# Fitting a nanobody to a strand and helix of a BON domain protein

A strand beside a helix poses a mixed chemical problem. The strand offers backbone groups that need well-aligned hydrogen-bond partners, while the helix presents side chains that must be matched in shape and polarity. On this target, a BON domain-containing protein from Rhodobacterales, acidic residues and leucines share such a site.

Target sequence: MPRNVWHRLREAEAVTVTRRLPVQFDLEARTEVATTGPVSLTRVAHQVRQDMWRGLQGVRGFSPAVRVELRTGGVCIIAGGRIDGAAPTEATLHRLQRLLESRAHQGRWLRHAALDPSARERGCACT

Starting nanobody sequence: QVQLVESGGGLVQPGGSLRLSCAASGFTISEYFMIWVRQAPGKGPEWIAYIYKAVRLYRDDSTKGRFTISRDNAKNTLYLQMTSLKPEDTALYYCARTYSDTGEIDYRGPGTQVTVSS

Predicted complex (target, then binder):
């Protein structure tokens, strides 16, 4: 299994997880997602990072970063990171856009980040 | 029928800022990948930044966080905010639309000149 070499930067109402420092978003996608209860910003960031990495694993020189900012009634998710080398294809950029707008992924991110452990466990079925 | 018209260039001192505009007609810019490109005298074209919906991509080695691409869908207009300008940024800047499946430019504007000089 790969080592955990992620940097976590905490602020009063935001968390950033990044592969490399300083945080740099050469690639950047944003979405706002409503929440129904309190969530761990750090866990949201890691959920998004995992899905983004799976979708973009063919991109050479990509160092992922995710920032999650608290909002009234939800969170703002900023996903992307640093690109060293050749630009990603338009198909890759489209794939990131689709991930960020996917309600199924958004639901899973928030469910797995819920601060009530029972809510995380109950949310794994056909809901 | 597709047209792209840039504006906002000019002469600026090192360290200055400019905002370039690209007014589009004949299509809806939010439905396409849009790109800023620059070309300095005697050099080939250099892409600067892409935008598609909520995704932006910057060329790291050329801009170093000094340039921001954005879009106003109501005005059908693309922007490039440029800060901390250097003499090396002197170029003709133009916006373009790419084919959705190939990434090749299919329409571009005539460009706006940016000159960074004391």
């Amino acid at each position: 299994m790969p080592r955990n070499v992620w940097h976590r930067l905490r602020e009063a109402e935001a968390v950033t997880v990044t592969r490399r420092l300083p945080v740099q978003f050469d690639l950047e996608a944003r979405t706002e997602v409503a929440t129904t209860g309190p969530v761990s910003l750090t866990r949201v960031a890691h959920q998004v990072r995992q899905d983004m990495w799976r979708g973009l694993q063919g991109v050479r020189g990509f160092s992922p970063a995710v920032r999650v900012e608290l909002r009234t009634g939800g969170v703002c998710i900023i996903a992307g990171g640093r690109i060293d080398g050749a630009a990603p294809t338009e198909a890759t950029l489209h794939r990131l856009q689709r991930l960020l707008e996917s309600r199924a992924h958004q639901g899973r991110w928030l469910r797995h980040a819920a601060l009530d452990p029972s809510a995380r466990e109950r949310g794994c079925a056909c809901t | 029928q597709v047209q792209l018209v840039e504006s906002g260039g000019g002469l600026v001192q090192p360290g200055g800022s400019l905002r370039l505009s690209c007014a589009a007609s004949g299509f809806t810019i939010s439905e396409y990948f849009m790109i800023w490109v620059r070309q300095a005298p005697g050099k080939g074209p250099e892409w600067i930044a892409y935008i598609y919906k909520a995704v932006r991509l910057y060329r790291d080695d050329s801009t170093k966080g000094r340039f921001t691409i954005s879009r106003d869908n109501a005005k059908n207009t693309l922007y490039l905010q440029m800060t901390s300008l250097k003499p090396e940024d002197t170029a003709l800047y133009y916006c373009a639309r790419t084919y959705s499946d190939t990434g090749e430019i299919d329409y571009r504007g005539p460009g706006t000149q940016v000159t960074v000089s004391s």

All structures and binding effects here are computed by a model rather than measured. Numbering is sequential along each chain and follows no antibody scheme. Each trial is compared with the parent, the best design so far.

At the start, the nanobody's CDR2 makes backbone hydrogen bonds to target strand residues D26, E28 and R30, and rests against helix residues L93, H94 and Q97. CDR1 and CDR3 meet the same helix at E90.

## Trial 1: K53G, V55A, R56I and Y99K

With K53G, V55A, R56I and Y99K, the design ranks far worse. In the parent's CDR2, K53 lies against target Q97, V55 against A29, L93 and Q97, and R56 forms a salt bridge with E28. Binder Y99 only grazes target E90. The variant has no reliable pose, so lost packing and charge pairing are only plausible explanations.

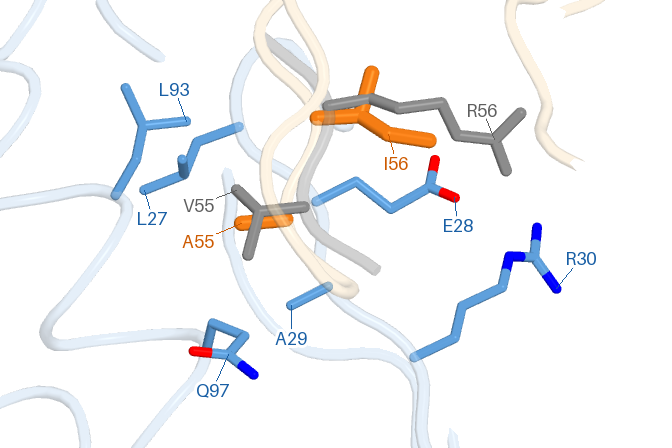
V55A and R56I near target E28, R30, L93 and Q97, with old side chains gray, new ones orange and target residues blue. Each close-up shows one of several predicted models, with close polar atoms joined by dashes; the text counts only contacts that most of the models share.

## Trial 2: F33V and L57N

F33V and L57N greatly reduce predicted binding. The parent's F33, in CDR1, touches target E90 and L93, while its L57, in CDR2, sits among target L27, P88 and L93. A polar amide probably suits that nonpolar patch poorly, but the new contacts are uncertain and neither replacement is tested alone.

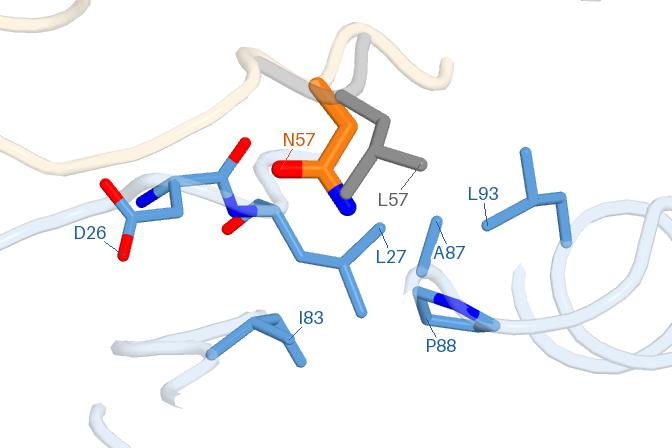
L57N, overlaid on the parent's pose, near target L27, P88 and L93.

## Trial 3: F33D and K53L

The pair F33D and K53L underperforms badly in silico. Aspartate would put negative charge where the binder's ring met target E90, and leucine removes the amine from a side chain beside target Q97. Repulsion from E90 is a reasonable guess, with no dependable structure to check it.

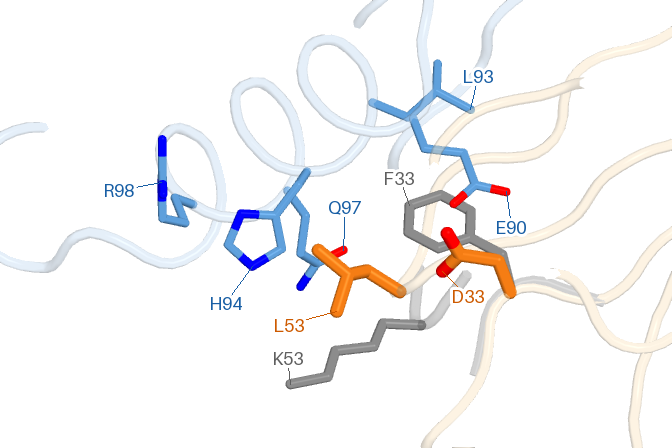
F33D and K53L, placed on the parent's pose, near target E90, L93 and Q97.

## Trial 4: V55A and R56I

V55A and R56I rank far worse than the parent. Alanine shortens the binder's reach toward target A29, L93 and Q97. Isoleucine relieves a like-charge approach to target R30 but cannot form the salt bridge with E28. Although the binding mode is unresolved, this pair evidently harms the starting design without the other replacements of trial 1.

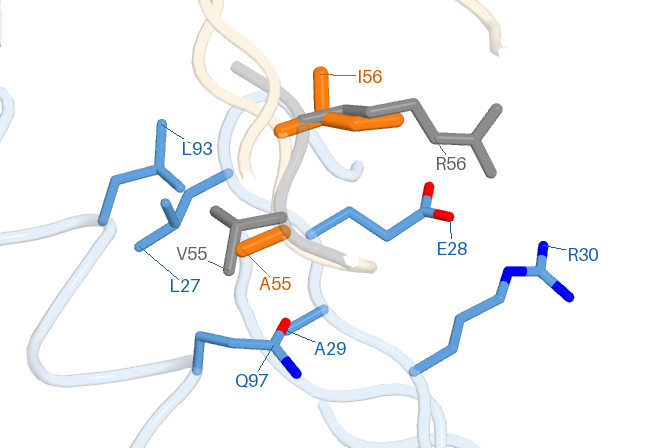
V55A and R56I beside target E28, A29, R30 and L93.

## Trial 5: A54S, T98A, Y99D and G103N

Predicted binding is sharply reduced by A54S, T98A, Y99D and G103N. The parent's A54 bonds through its backbone to target R30 and Q97. In CDR3, T98 hydrogen-bonds to target E90, which Y99 and G103 just brush. Removing that hydroxyl while adding a nearby acid may disfavor E90, though the variant cannot be placed reliably.

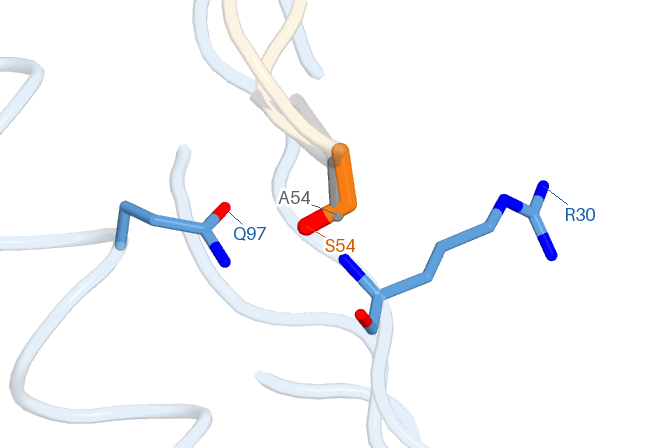
A54S, superimposed on the parent's pose, beside target R30 and Q97.

## Trial 6: Y50F and Y52L

Y50F with Y52L ranks far worse. In the parent's CDR2, Y50 makes marginal contact with target E90, whereas Y52 leans on H94 and Q97. Leucine may be a poor substitute for a flat ring against this helix. With no trustworthy pose, the missing Y50 hydroxyl also remains a suspect.

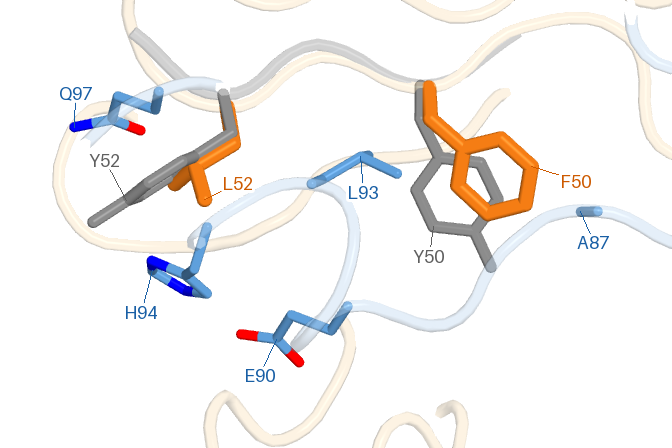
Y50F and Y52L near target E90, H94 and Q97.

## Trial 7: F33T and G103D

F33T and G103D outperform the parent in silico. Where binder F33 rested against target E90 and L93, T33 keeps the E90 contact and hydrogen-bonds to both E90 and H94. Binder D103 brings a like charge near E90, and R59 takes over from framework W47 against target A87.

A small hydroxyl-bearing side chain seems well matched to these polar neighbors, although the two replacements cannot be separated. Both are carried forward.

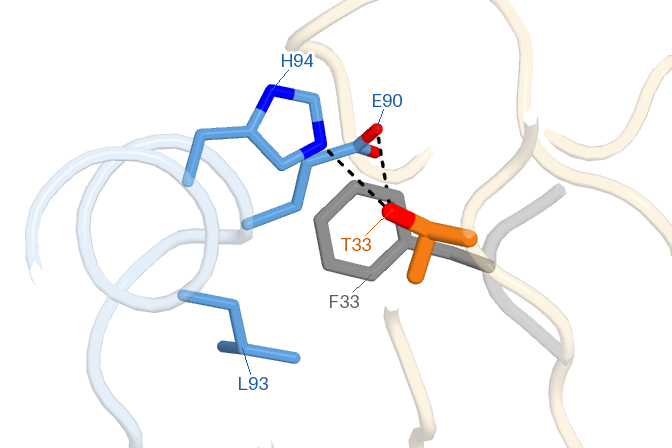
F33T beside target E90, L93 and H94.

## Trial 8: T33F and S100Y

Against the new parent, T33F and S100Y rank far worse. Restoring phenylalanine removes the hydroxyl that bonds to target E90 and H94, and tyrosine adds bulk where binder S100 skims those same residues. Lost bonds or crowding could be responsible, but the variant's placement is uncertain.

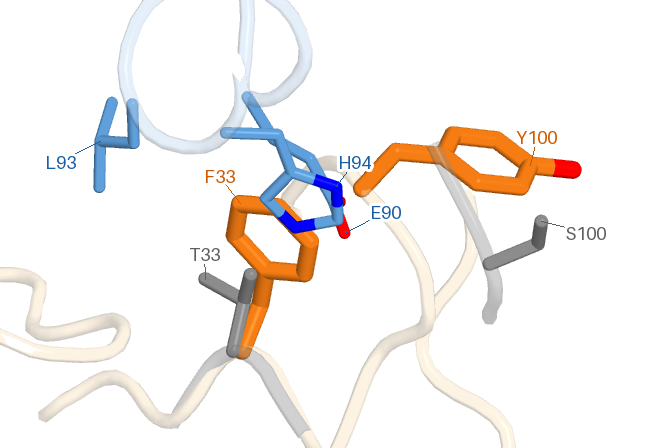
T33F and S100Y, overlaid on the parent's pose, near target E90, L93 and H94.

## Trial 9: T33I, A54S, R56K and Y99K

Together, T33I, A54S, R56K and Y99K greatly reduce predicted binding. Isoleucine is branched like threonine but cannot reproduce its hydrogen bonds to target E90 and H94. The other replacements alter two strand-facing binder residues and one at the edge of CDR3's contact. No clear pose emerges to apportion the loss.

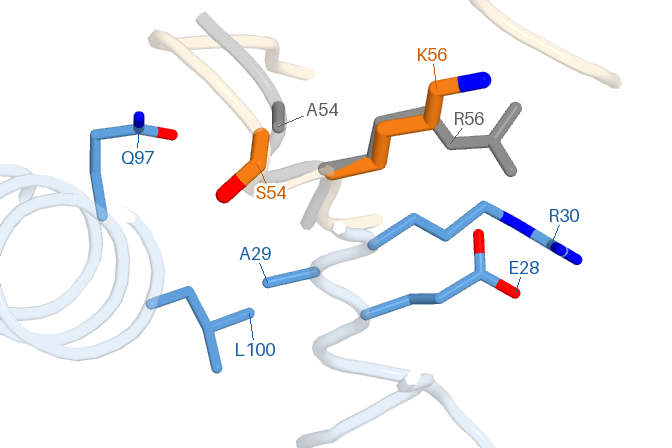
A54S and R56K, placed on the parent's pose, near target E28, R30 and Q97.

## Trial 10: E31D and K53G

The E31D and K53G variant underperforms in silico by a wide margin. Binder E31, in CDR1, has no persistent target partner, while K53 lies along target Q97. Glycine removes that side chain and may loosen CDR2, making it the likelier cause, though the new contacts are unknown.

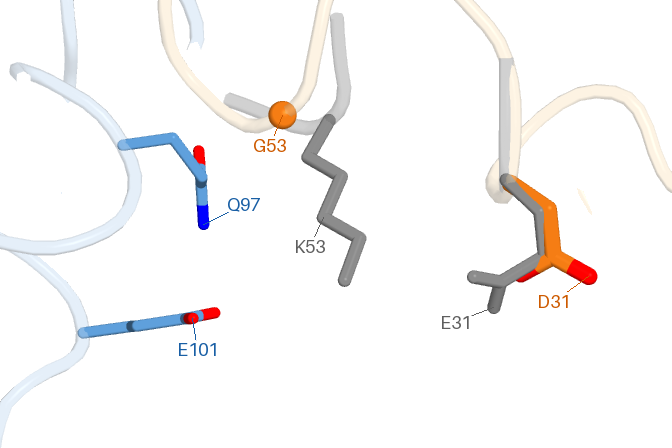
E31D and K53G, superimposed on the parent's pose, with target Q97 and E101.

## Trial 11: V55A, R56I, T98L and D101G

Predicted binding is improved by V55A, R56I, T98L and D101G. Binder V55 touched target A29, L93, L96 and Q97, whereas A55 touches L93 and bonds through its backbone to Q97. Binder I56 keeps the backbone bond to target E28, shedding both the salt bridge and the like-charge approach to R30.

In CDR3, L98 trades a hydrogen bond to target E90 for packing, and G101 makes a backbone bond to E90, which D101 hardly reached. Elsewhere, binder K53 gains a salt bridge with target E101, and L57 loses contact with target L93.

The same CDR2 pair did badly in trial 4, so context matters. Removing an acid near E90 may help, as may the replacements inherited from trial 7. All four are carried forward.

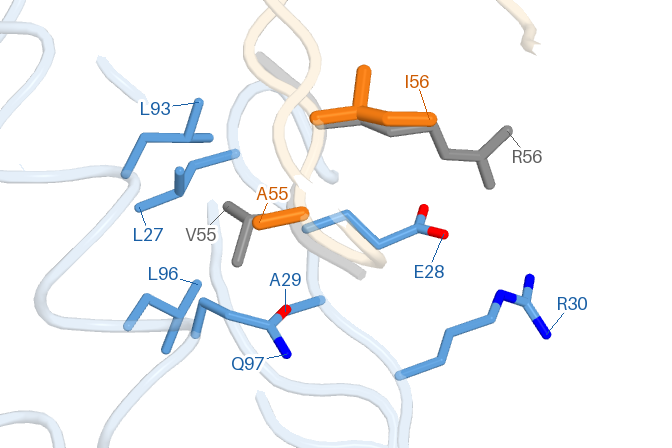
V55A and R56I among target E28, R30, L93, L96 and Q97.

## Trial 12: I29F and S100R

I29F and S100R leave predicted binding essentially unchanged. Binder position 29, in CDR1, has no lasting target contact with either side chain. R100, like serine, only grazes target E90, so an opposite charge nearby does not guarantee a salt bridge. The parent is retained.

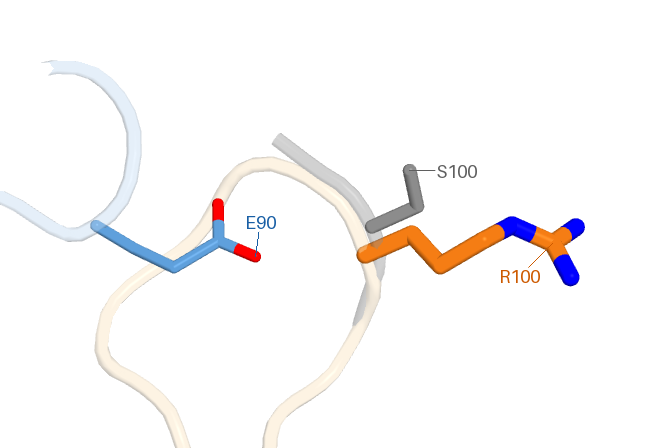
S100R near target E90.

## Trial 13: Y52A, K53R, A54G and G101Q

The combination Y52A, K53R, A54G and G101Q ranks far worse. It deletes the binder ring covering target L93, H94 and Q97, reshapes the partner of target E101, and changes flexibility where the binder backbone bonds to Q97 and E90. The pose is unresolved, but the result fits trial 6 in suggesting that Y52 matters.

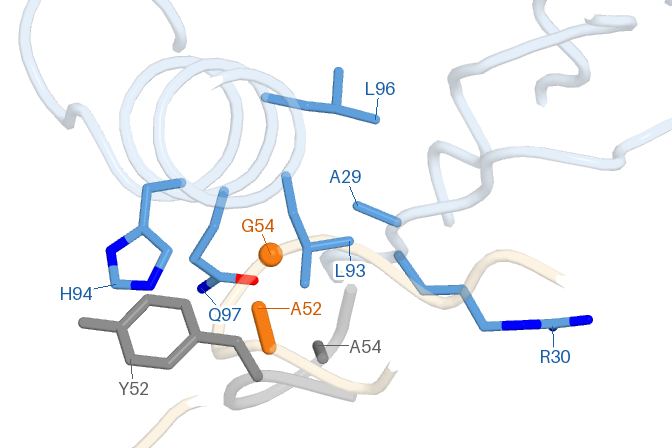
Y52A and A54G, overlaid on the parent's pose, near target R30, L93, H94 and Q97.

## Trial 14: G101N and D103F

With G101N and D103F, predicted binding is greatly reduced. Binder N101 loses glycine's backbone bond to target E90. F103 spreads across target P88, T89 and E90 but gives up aspartate's bond to the E90 backbone. The binder's K53 salt bridge and L98 packing also disappear. The added aromatic contact apparently cannot offset these losses.

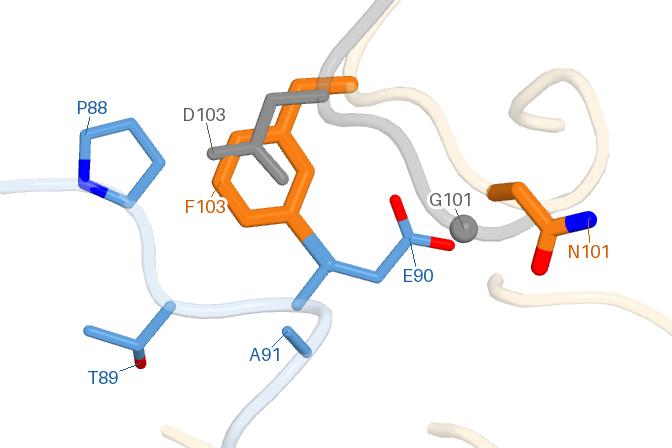
G101N and D103F beside target P88, T89 and E90.

## Trial 15: I29F and A54N

I29F and A54N rank about level with the parent. Binder F29 again finds no stable target contact. N54 keeps alanine's backbone bond to target Q97 and adds one to the R30 backbone, yet the contacts do not explain why this brings no gain. Neither replacement is kept.

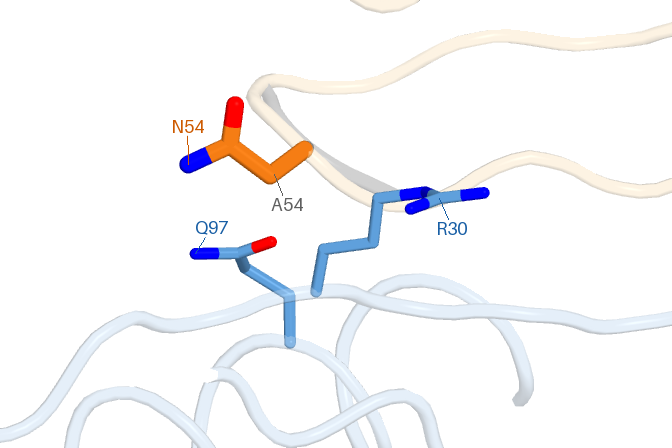
A54N beside target R30 and Q97.

## The final design: F33T, V55A, R56I, T98L, D101G and G103D

The overall best design comes from trial 11. It ranks far better than the start, and its interface is confidently predicted.

Final sequence: QVQLVESGGGLVQPGGSLRLSCAASGFTISEYTMIWVRQAPGKGPEWIAYIYKAAILYRDDSTKGRFTISRDNAKNTLYLQMTSLKPEDTALYYCARLYSGTDEIDYRGPGTQVTVSS

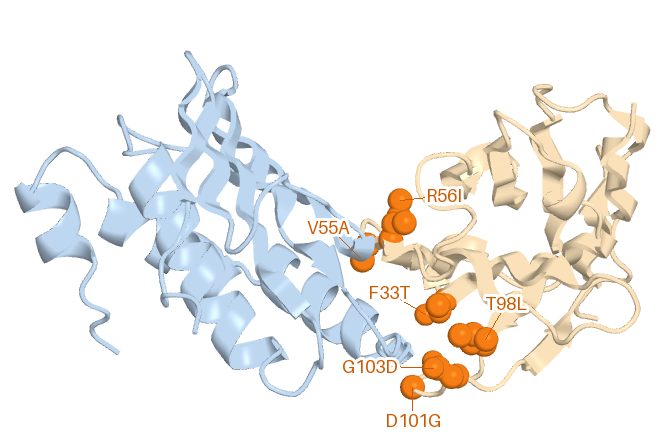
The whole final complex, with the target pale blue, the binder pale orange and side chains that differ from the start as orange spheres.

## What this target wants from a binder

Along the target strand, the predictions favor backbone pairing from binder positions 56 and 58 to E28 and D26. A nonpolar L57 covers target L27 and P88, and framework K64 forms a salt bridge with D26. Along the helix, they favor an aromatic binder residue at 52, a lysine at 53 reaching target E101, and backbone bonds from 54 and 55 to Q97.

Around target E90, the favored binder has a small hydroxyl side chain at 33, packing from Y50 and L98, backbone bonds from G101 and T102, and an aspartate at 103 that accepts a bond from the target backbone.

The predictions argue against losing the hydroxyl at binder position 33, shrinking 52, removing the lysine at 53, making 57 polar or enlarging 101 and 103. Because every trial combines replacements, these preferences are inferences, and each may depend on its neighbors.